# Tuning a minibinder against a MoaF-like protein

Our target was a MoaF-like domain-containing protein from Mesorhizobium, possibly just one domain of it: MVAAANAQERMMAETDAFPASLVGKTFDCVFGPFVPRLTFLSPQELHIQASIGTTEIDEVVKVGLTSVRPNLVLASWTEQSGNFIVQLQDHENRIVHNYARLADGQLFCAQGAIQAVPA

We began with this 88-residue minibinder: SVISYIFPKDDDDDDGDVVRAIIIVIYKDDDGKFTIFIIDIDKDNNVSPKVYNDVDADDVLDIISDNDPDFVKDLKNKGGFKKLLKLL

Let's look at the site. The target's strands offered a hydrophobic patch of Val68, Leu72, Leu74, Phe84, Val86 and Leu88, along with the rings of His97 and Tyr99 and the charges of Arg69 and Arg101. Its N-terminal stretch added Glu9 through Met12. The binder met this surface with four strands.

Every structure here was computed, and every change in binding is a prediction rather than a measurement. Each trial put mutations into the best binder so far, which I'll call the parent sequence.

## Trial 1: Ile6Met/Asp29Glu

With Ile6Met/Asp29Glu, binding was expected to increase over the starting design. On the binder's first strand, Ile6 had rested against target Tyr99 and Cys109; the longer, flexible methionine kept both and reached His97 and Asn98 too. On the second strand, Asp29 had only grazed target Arg69, whereas glutamate, one carbon longer, formed a salt bridge. Extra reach plausibly helped, though this trial could not apportion the credit. Both mutations were carried forward.

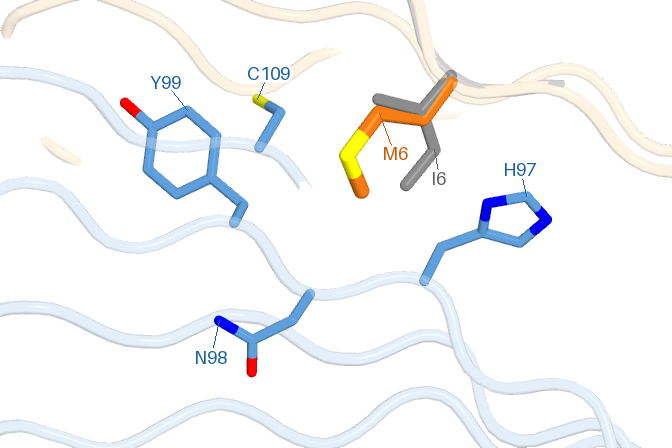
Ile6Met, with the old binder laid onto the new pose, shows the old side chain in gray, the new in orange, and target His97, Asn98, Tyr99 and Cys109 in blue. Throughout, dashed lines are the polar contacts of just the one model drawn; only those that persist from model to model count as bonds in the text.

## Trial 2: Val25Ala/Val55Glu

For Val25Ala/Val55Glu, predicted binding pointed sharply downward. The binder's second-strand Val25 had lightly touched target Leu72 and Leu88, and alanine brushed only Leu88. In a binder loop, Glu55 lost valine's faint contact with target Asn6 and Ala7. Those were small losses, but the binder also shifted, and its Ser4 and Met6 let go of target His97. The rearrangement may have mattered more.

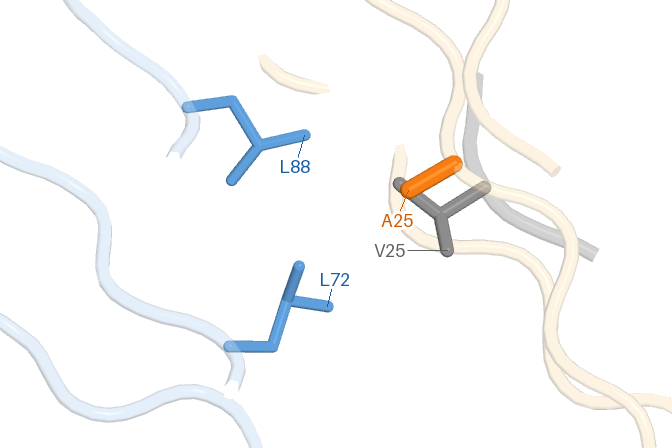
Val25Ala is shown beside target Leu72 and Leu88.

## Trial 3: Asn45Ser/Asn53Gln

Given Asn45Ser/Asn53Gln, the complex was predicted to be about as stable as before. On the binder's fourth strand, Ser45 kept asparagine's contact with target Phe84 and added a hydrogen bond to Arg101. Binder loop residue 53 went from skimming the target's N-terminal stretch to hydrogen bonding with its Arg10. Losses elsewhere, including binder Val47 against target Phe84, may have offset these gains. Neither mutation was kept.

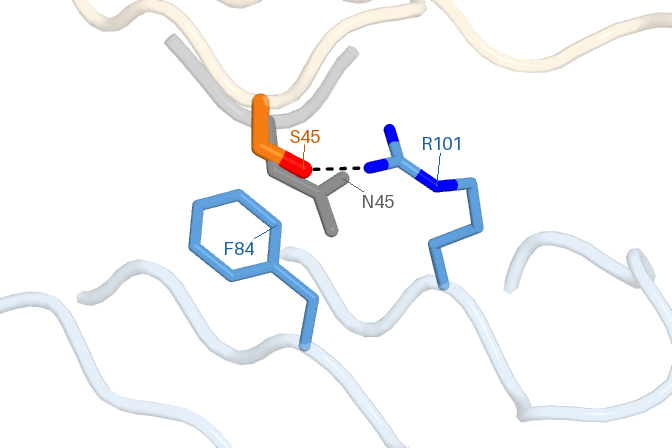
Asn45Ser appears with target Phe84 and Arg101.

## Trial 4: Pro49Val/Lys78Phe

Pro49Val/Lys78Phe was predicted to be detrimental to binding. The binder's fourth-strand Pro49 had nestled against target Met12, while valine merely grazed Leu74. Position 78, in the binder's second helix, made no lasting target contact with either side chain. That makes the loss of proline the likelier cause, although the two were not separated.

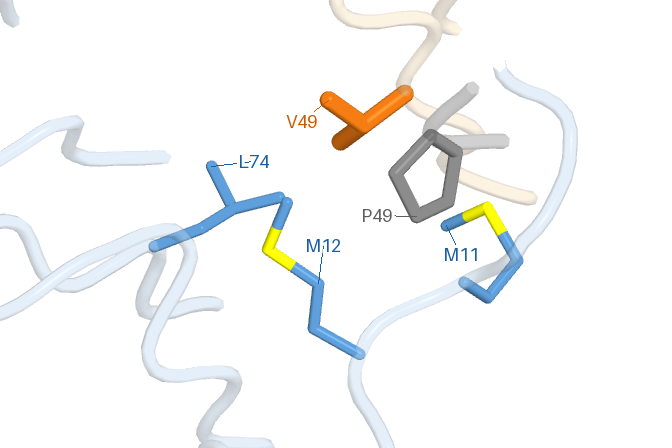
Pro49Val is drawn with target Met11, Met12 and Leu74.

## Trial 5: Tyr27Trp/Ile41Phe

With Tyr27Trp/Ile41Phe, binding was expected to stay roughly level with the parent sequence. Binder position 27, on the second strand, traded target Arg69 for Leu72 and Asp90. Position 41, on the third, traded target Val86 and Tyr99 for Phe84 and Arg101. A shifted pose apparently accommodated the larger aromatics without profiting from them, and the parent sequence stayed.

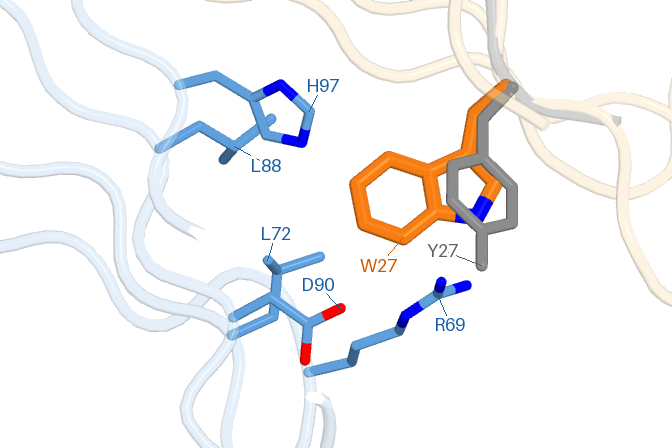
Tyr27Trp is shown among target Arg69, Leu72, Leu88, Asp90 and His97, with the old binder overlaid on the new pose.

## Trial 6: Arg20Val

For Arg20Val, the predicted direction of binding was downward. This second-strand arginine had only skimmed target Tyr99 and Leu107, and valine only skimmed Arg101. Yet the binder moved, separating its Met6 from target His97 and Asn98 and its Val18 from target Leu107. Removing the long, charged side chain seems to have acted indirectly; its own contacts don't explain the decline.

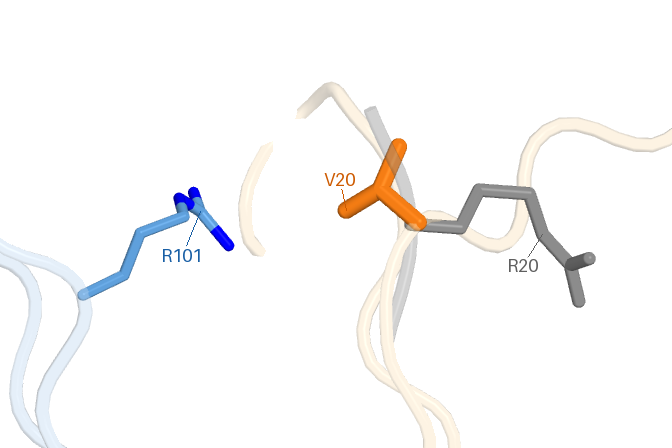
Arg20Val appears near target Arg101, with the old binder overlaid on the new pose.

## Trial 7: Met6Arg/Asn45Gly

Once the binder acquired Met6Arg/Asn45Gly, the modelled complex was far less stable. Binder Met6 had lain across target His97, Asn98, Tyr99 and Cys109, but arginine found no steady partner, and the pose changed. A charged group probably suited that largely uncharged patch poorly. Glycine at binder position 45 also gave up most of the contact with target Phe84, and may have loosened its own strand.

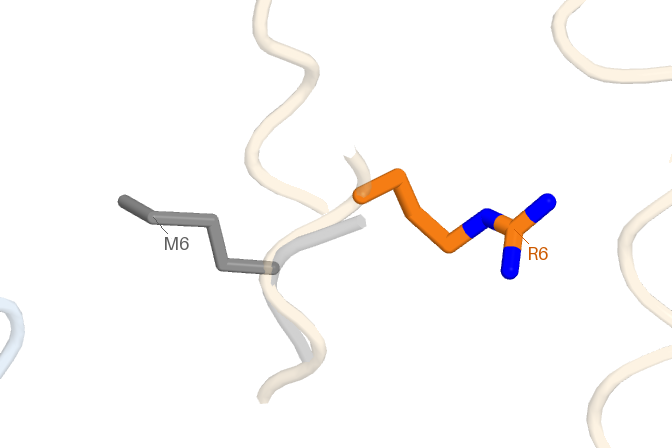
Met6Arg is shown with the old binder overlaid on the new pose and no target residue near enough to draw.

## Trial 8: Tyr27Glu/Pro49Tyr

Tyr27Glu/Pro49Tyr was expected to harm binding. Where binder Tyr27 had leaned on target Arg69, glutamate made a salt bridge and added a hydrogen bond to target Asn93, but sat near the target's negative Asp90. Binder Tyr49 exchanged target Met12 for Arg10, Thr66, Val68 and Leu74, including a backbone hydrogen bond with Arg10. Charge repulsion or the accompanying change of pose may have outweighed these new contacts.

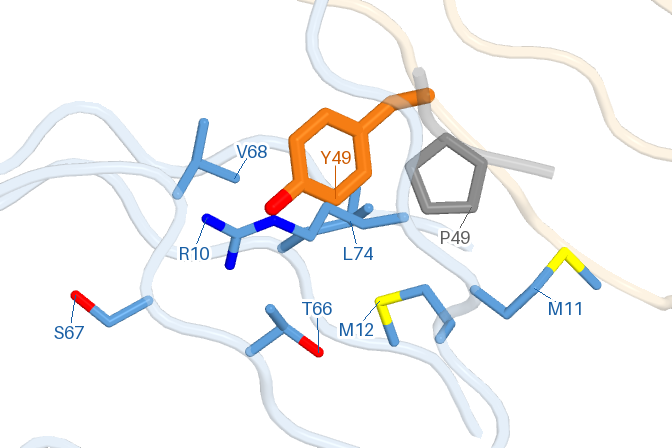
Pro49Tyr is drawn with target Arg10, Met12, Thr66, Val68 and Leu74.

## Trial 9: Pro49Leu

With Pro49Leu alone, binding was expected to decrease. Leucine settled against target Val68 instead of Met12, the binder shifted, and its Phe37 lost Met12 as well. So a bigger hydrophobic side chain was no substitute. I would infer that proline's compact, rigid ring helped seat the binder against the target's N-terminal stretch.

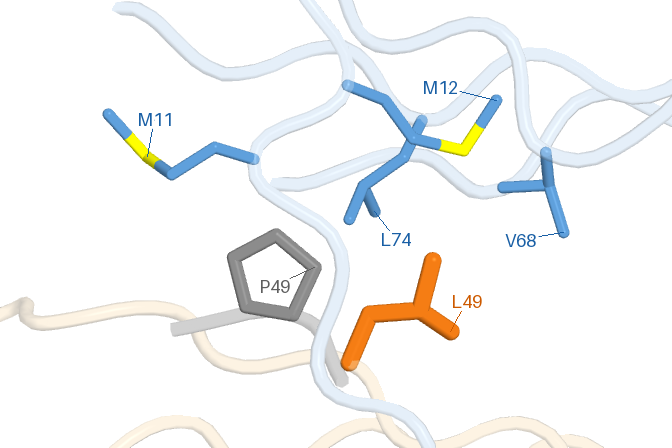
Pro49Leu appears with target Met11, Met12, Val68 and Leu74.

## Trial 10: Met6Arg/Lys73Phe

For Met6Arg/Lys73Phe, predicted binding went down. Arginine again lost all of methionine's packing, and in the altered pose binder Ser4 and Val19 lost their hydrogen bonds to target His97 and Tyr99. Position 73, in the binder's second helix, had no stable target contact before or after. Suspicion therefore fell on the arginine, though it was not tested alone.

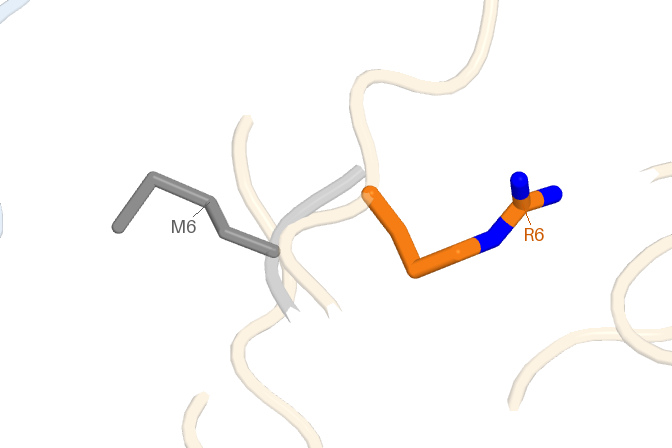
Met6Arg is seen with the old binder superimposed on the new pose, without any target residue in drawing range.

## Trial 11: Val25Leu/Tyr52Phe

Given Val25Leu/Tyr52Phe, the complex was computed to be less stable. Binder Leu25 packed against target Leu72 and Leu88, which valine had scarcely reached. On the binder's fourth strand, Phe52 kept tyrosine's contact with target Glu9 but lost Ala7. Binder Met6 and Val19 also lost their hold on target Tyr99. Fuller packing in one place apparently failed to cover losses in others.

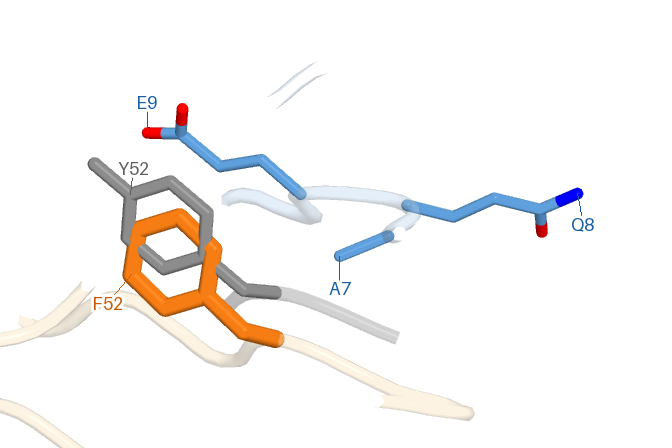
Tyr52Phe is shown beside target Ala7, Gln8 and Glu9.

## Trial 12: Thr35Asp/Val55Leu

Thr35Asp/Val55Leu was predicted to work against binding. The binder's third-strand Thr35 had just brushed target Arg69, and aspartate turned that into a salt bridge. Binder Leu55 lost valine's light touch on target Asn6 and Ala7. Meanwhile binder Val19 parted from target Tyr99 and Arg101, and binder Phe37 from target Met12, which may have cost more than the charge pair supplied.

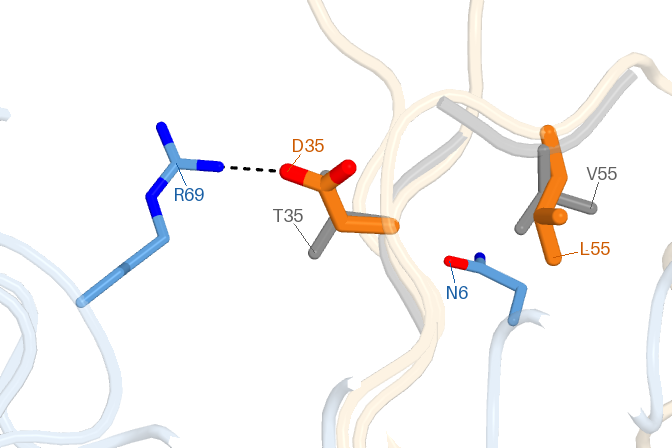
Thr35Asp and Val55Leu appear with target Asn6 and Arg69, the old binder overlaid on the new pose.

## Trial 13: Thr35Gln/Ile63Trp

With Thr35Gln/Ile63Trp, binding was expected to fall steeply. Binder Gln35 gained a hydrogen bond to target Arg69. In the binder's first helix, Ile63 had grazed target Ala7, while tryptophan made no consistent contact. The pose moved, and binder Ser4 and Met6 left target His97. The bulky indole might have disturbed the binder's own packing, but the contacts don't settle why the drop was so large.

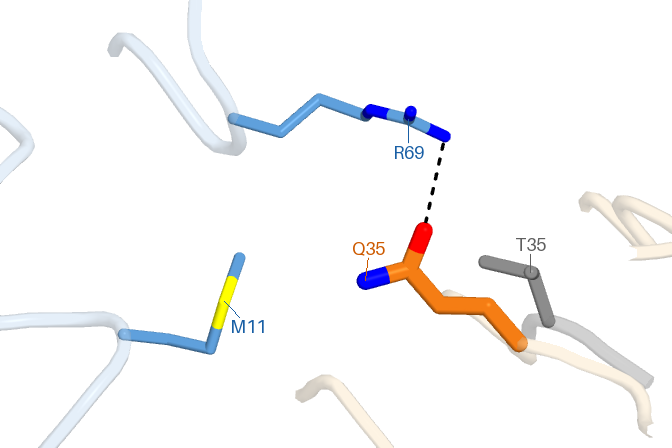
Thr35Gln is drawn with target Met11 and Arg69, the old binder overlaid on the new pose.

## Trial 14: Asp66Pro

For Asp66Pro, the computed direction of binding was downward. Neither residue at this position in the binder's first helix steadily engaged the target. Proline cannot donate a helical backbone hydrogen bond, so a distortion may have spread to the interface. The binder did move, its Met6 exchanging target His97 and Asn98 for Phe108.

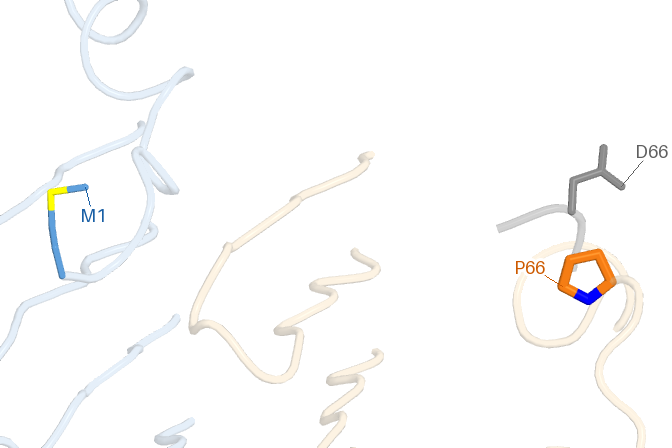
Asp66Pro is shown with target Met1.

## Trial 15: Met6Ile

Once the binder took on Met6Ile, the modelled complex was less stable. Isoleucine held on to target Cys109 but lost His97, Asn98 and Tyr99. Because this restored the original residue while leaving binder Glu29 in place, it isolated a contribution from methionine, probably through the reach of its unbranched side chain.

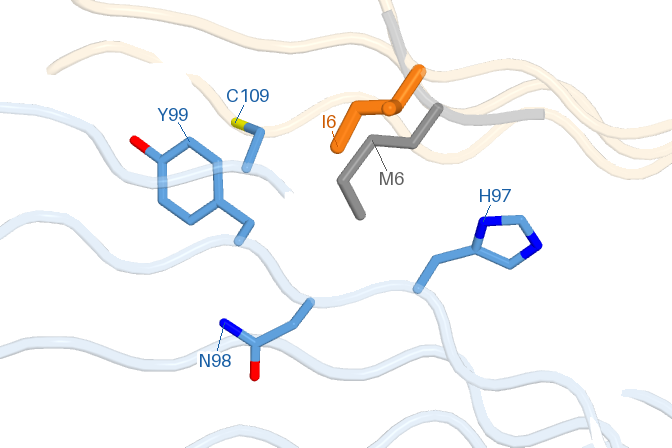
Met6Ile appears with target His97, Asn98, Tyr99 and Cys109.

## Trial 16: Ile41Val/Pro49Glu

Ile41Val/Pro49Glu was predicted to be roughly neutral for binding. In a shifted pose, binder Val41 met target Phe84 instead of Val86 and Tyr99. Binder Glu49 gave up target Met12 but lay against Leu74 and hydrogen bonded to Thr66, perhaps compensating for the missing proline. Binder Met6 lost target His97 and Asn98, as it also had in trial 5, so that loss was not always costly. The parent sequence was retained.

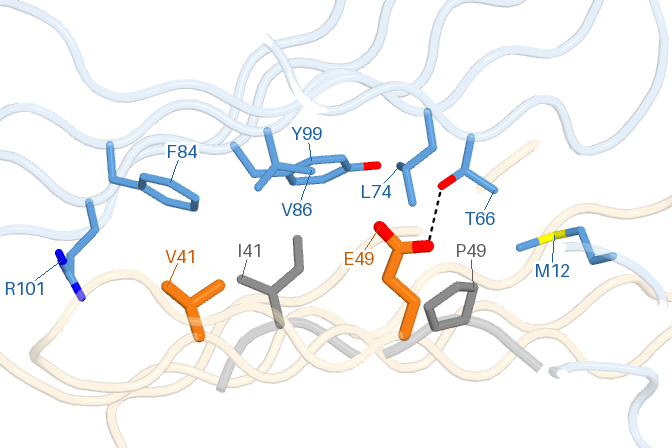
Ile41Val and Pro49Glu are drawn with target Met12, Thr66, Leu74, Phe84, Val86, Tyr99 and Arg101.

## Trial 17: Asn53Asp

With Asn53Asp, binding was expected to increase over the parent sequence. The binder's loop asparagine had made only glancing contacts with target Asn6, Ala7, Gln8 and Arg10. Aspartate, nearly the same shape but negatively charged, formed a salt bridge with that arginine. This likely outweighed the packing lost elsewhere, such as binder Tyr52 against target Ala7. The mutation joined the parent sequence.

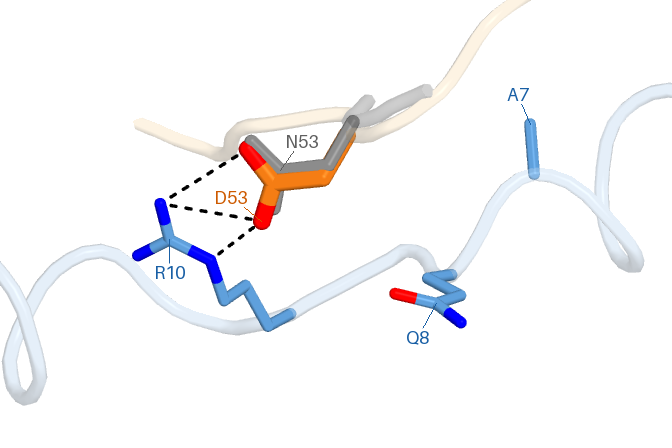
Asn53Asp is shown beside target Ala7, Gln8 and Arg10.

## Trial 18: Ile63Val/Lys78Ala

For Ile63Val/Lys78Ala, predicted binding showed no clear movement from the new parent sequence. Binder Ile63 had brushed target Ala4 and Ala7, and valine still brushed Ala7. Binder position 78 remained without a steady partner. Trimming these helix residues probably mattered little because they were peripheral, and neither mutation was kept.

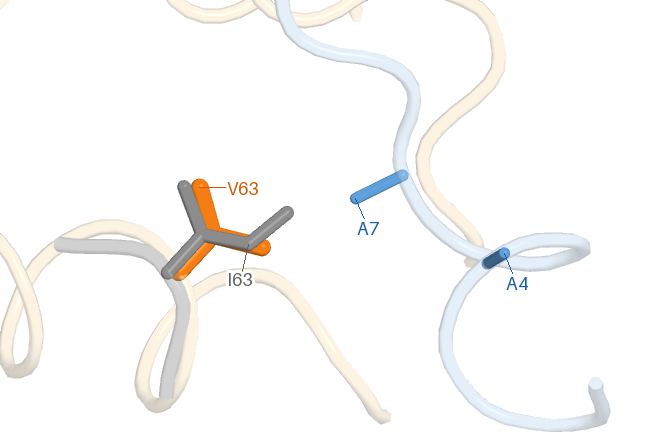
Ile63Val appears with target Ala4 and Ala7.

## Trial 19: Tyr52Phe

Given Tyr52Phe alone, the complex was predicted to be less stable. Both rings rested on target Glu9, and the binder even gained contacts with target His97 and Leu72. The prediction thus favored tyrosine's hydroxyl, for a reason the contacts don't reveal.

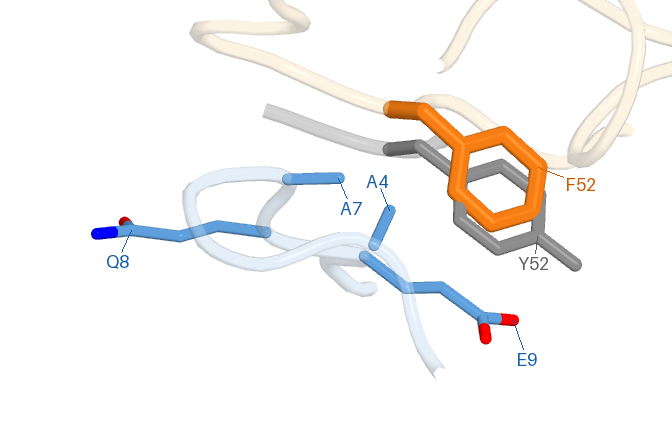
Tyr52Phe is drawn with target Ala4, Ala7, Gln8 and Glu9.

## The resulting binder: Ile6Met/Asp29Glu/Asn53Asp

The best design carried Ile6Met/Asp29Glu/Asn53Asp. It was predicted to bind far better than the start, with a confidently modelled interface.

Here is its sequence: SVISYMFPKDDDDDDGDVVRAIIIVIYKEDDGKFTIFIIDIDKDNNVSPKVYDDVDADDVLDIISDNDPDFVKDLKNKGGFKKLLKLL

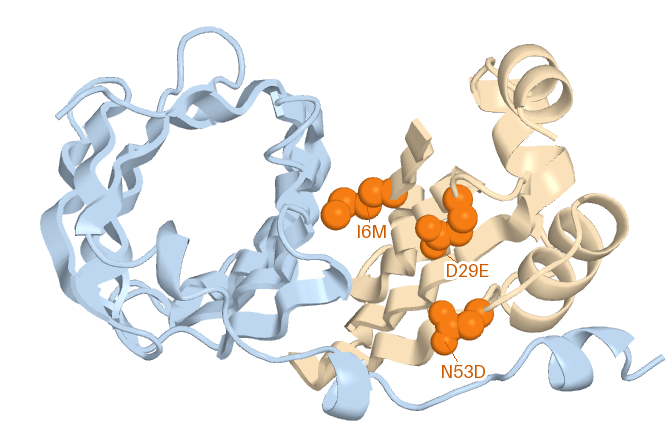
The whole complex shows the target in pale blue, the binder in pale orange, and the side chains changed by Ile6Met/Asp29Glu/Asn53Asp as orange spheres.

## What this target wants from a binder

The predictions favored a largely hydrophobic sheet at the center. Binder Ala21, Ile23, Phe37, Ile39, Ile41 and Val47 together covered target Val68, Leu74, Phe84, Val86, Leu88 and Tyr99. At binder position 6 they favored a long, flexible, uncharged side chain: methionine, reaching from target His97 to Cys109.

Along the target's N-terminal stretch, they favored binder Asp53 opposite target Arg10, binder Tyr52 against target Glu9, and binder Pro49 against target Met12. Glutamate at 49 was tolerated when paired with Ile41Val. Elsewhere, binder Glu29 bridged to target Arg69, though its own contribution was never isolated.

The predictions argued against isoleucine at binder position 6, valine at 20, leucine at 49, phenylalanine at 52 and proline in the helix at 66. From paired mutations only, they also cautioned against arginine at 6, resizing Val25 and replacing Thr35. Several disfavored variants gained a salt bridge or fuller packing while losing contacts elsewhere, so judge each new contact by what happens across the whole interface.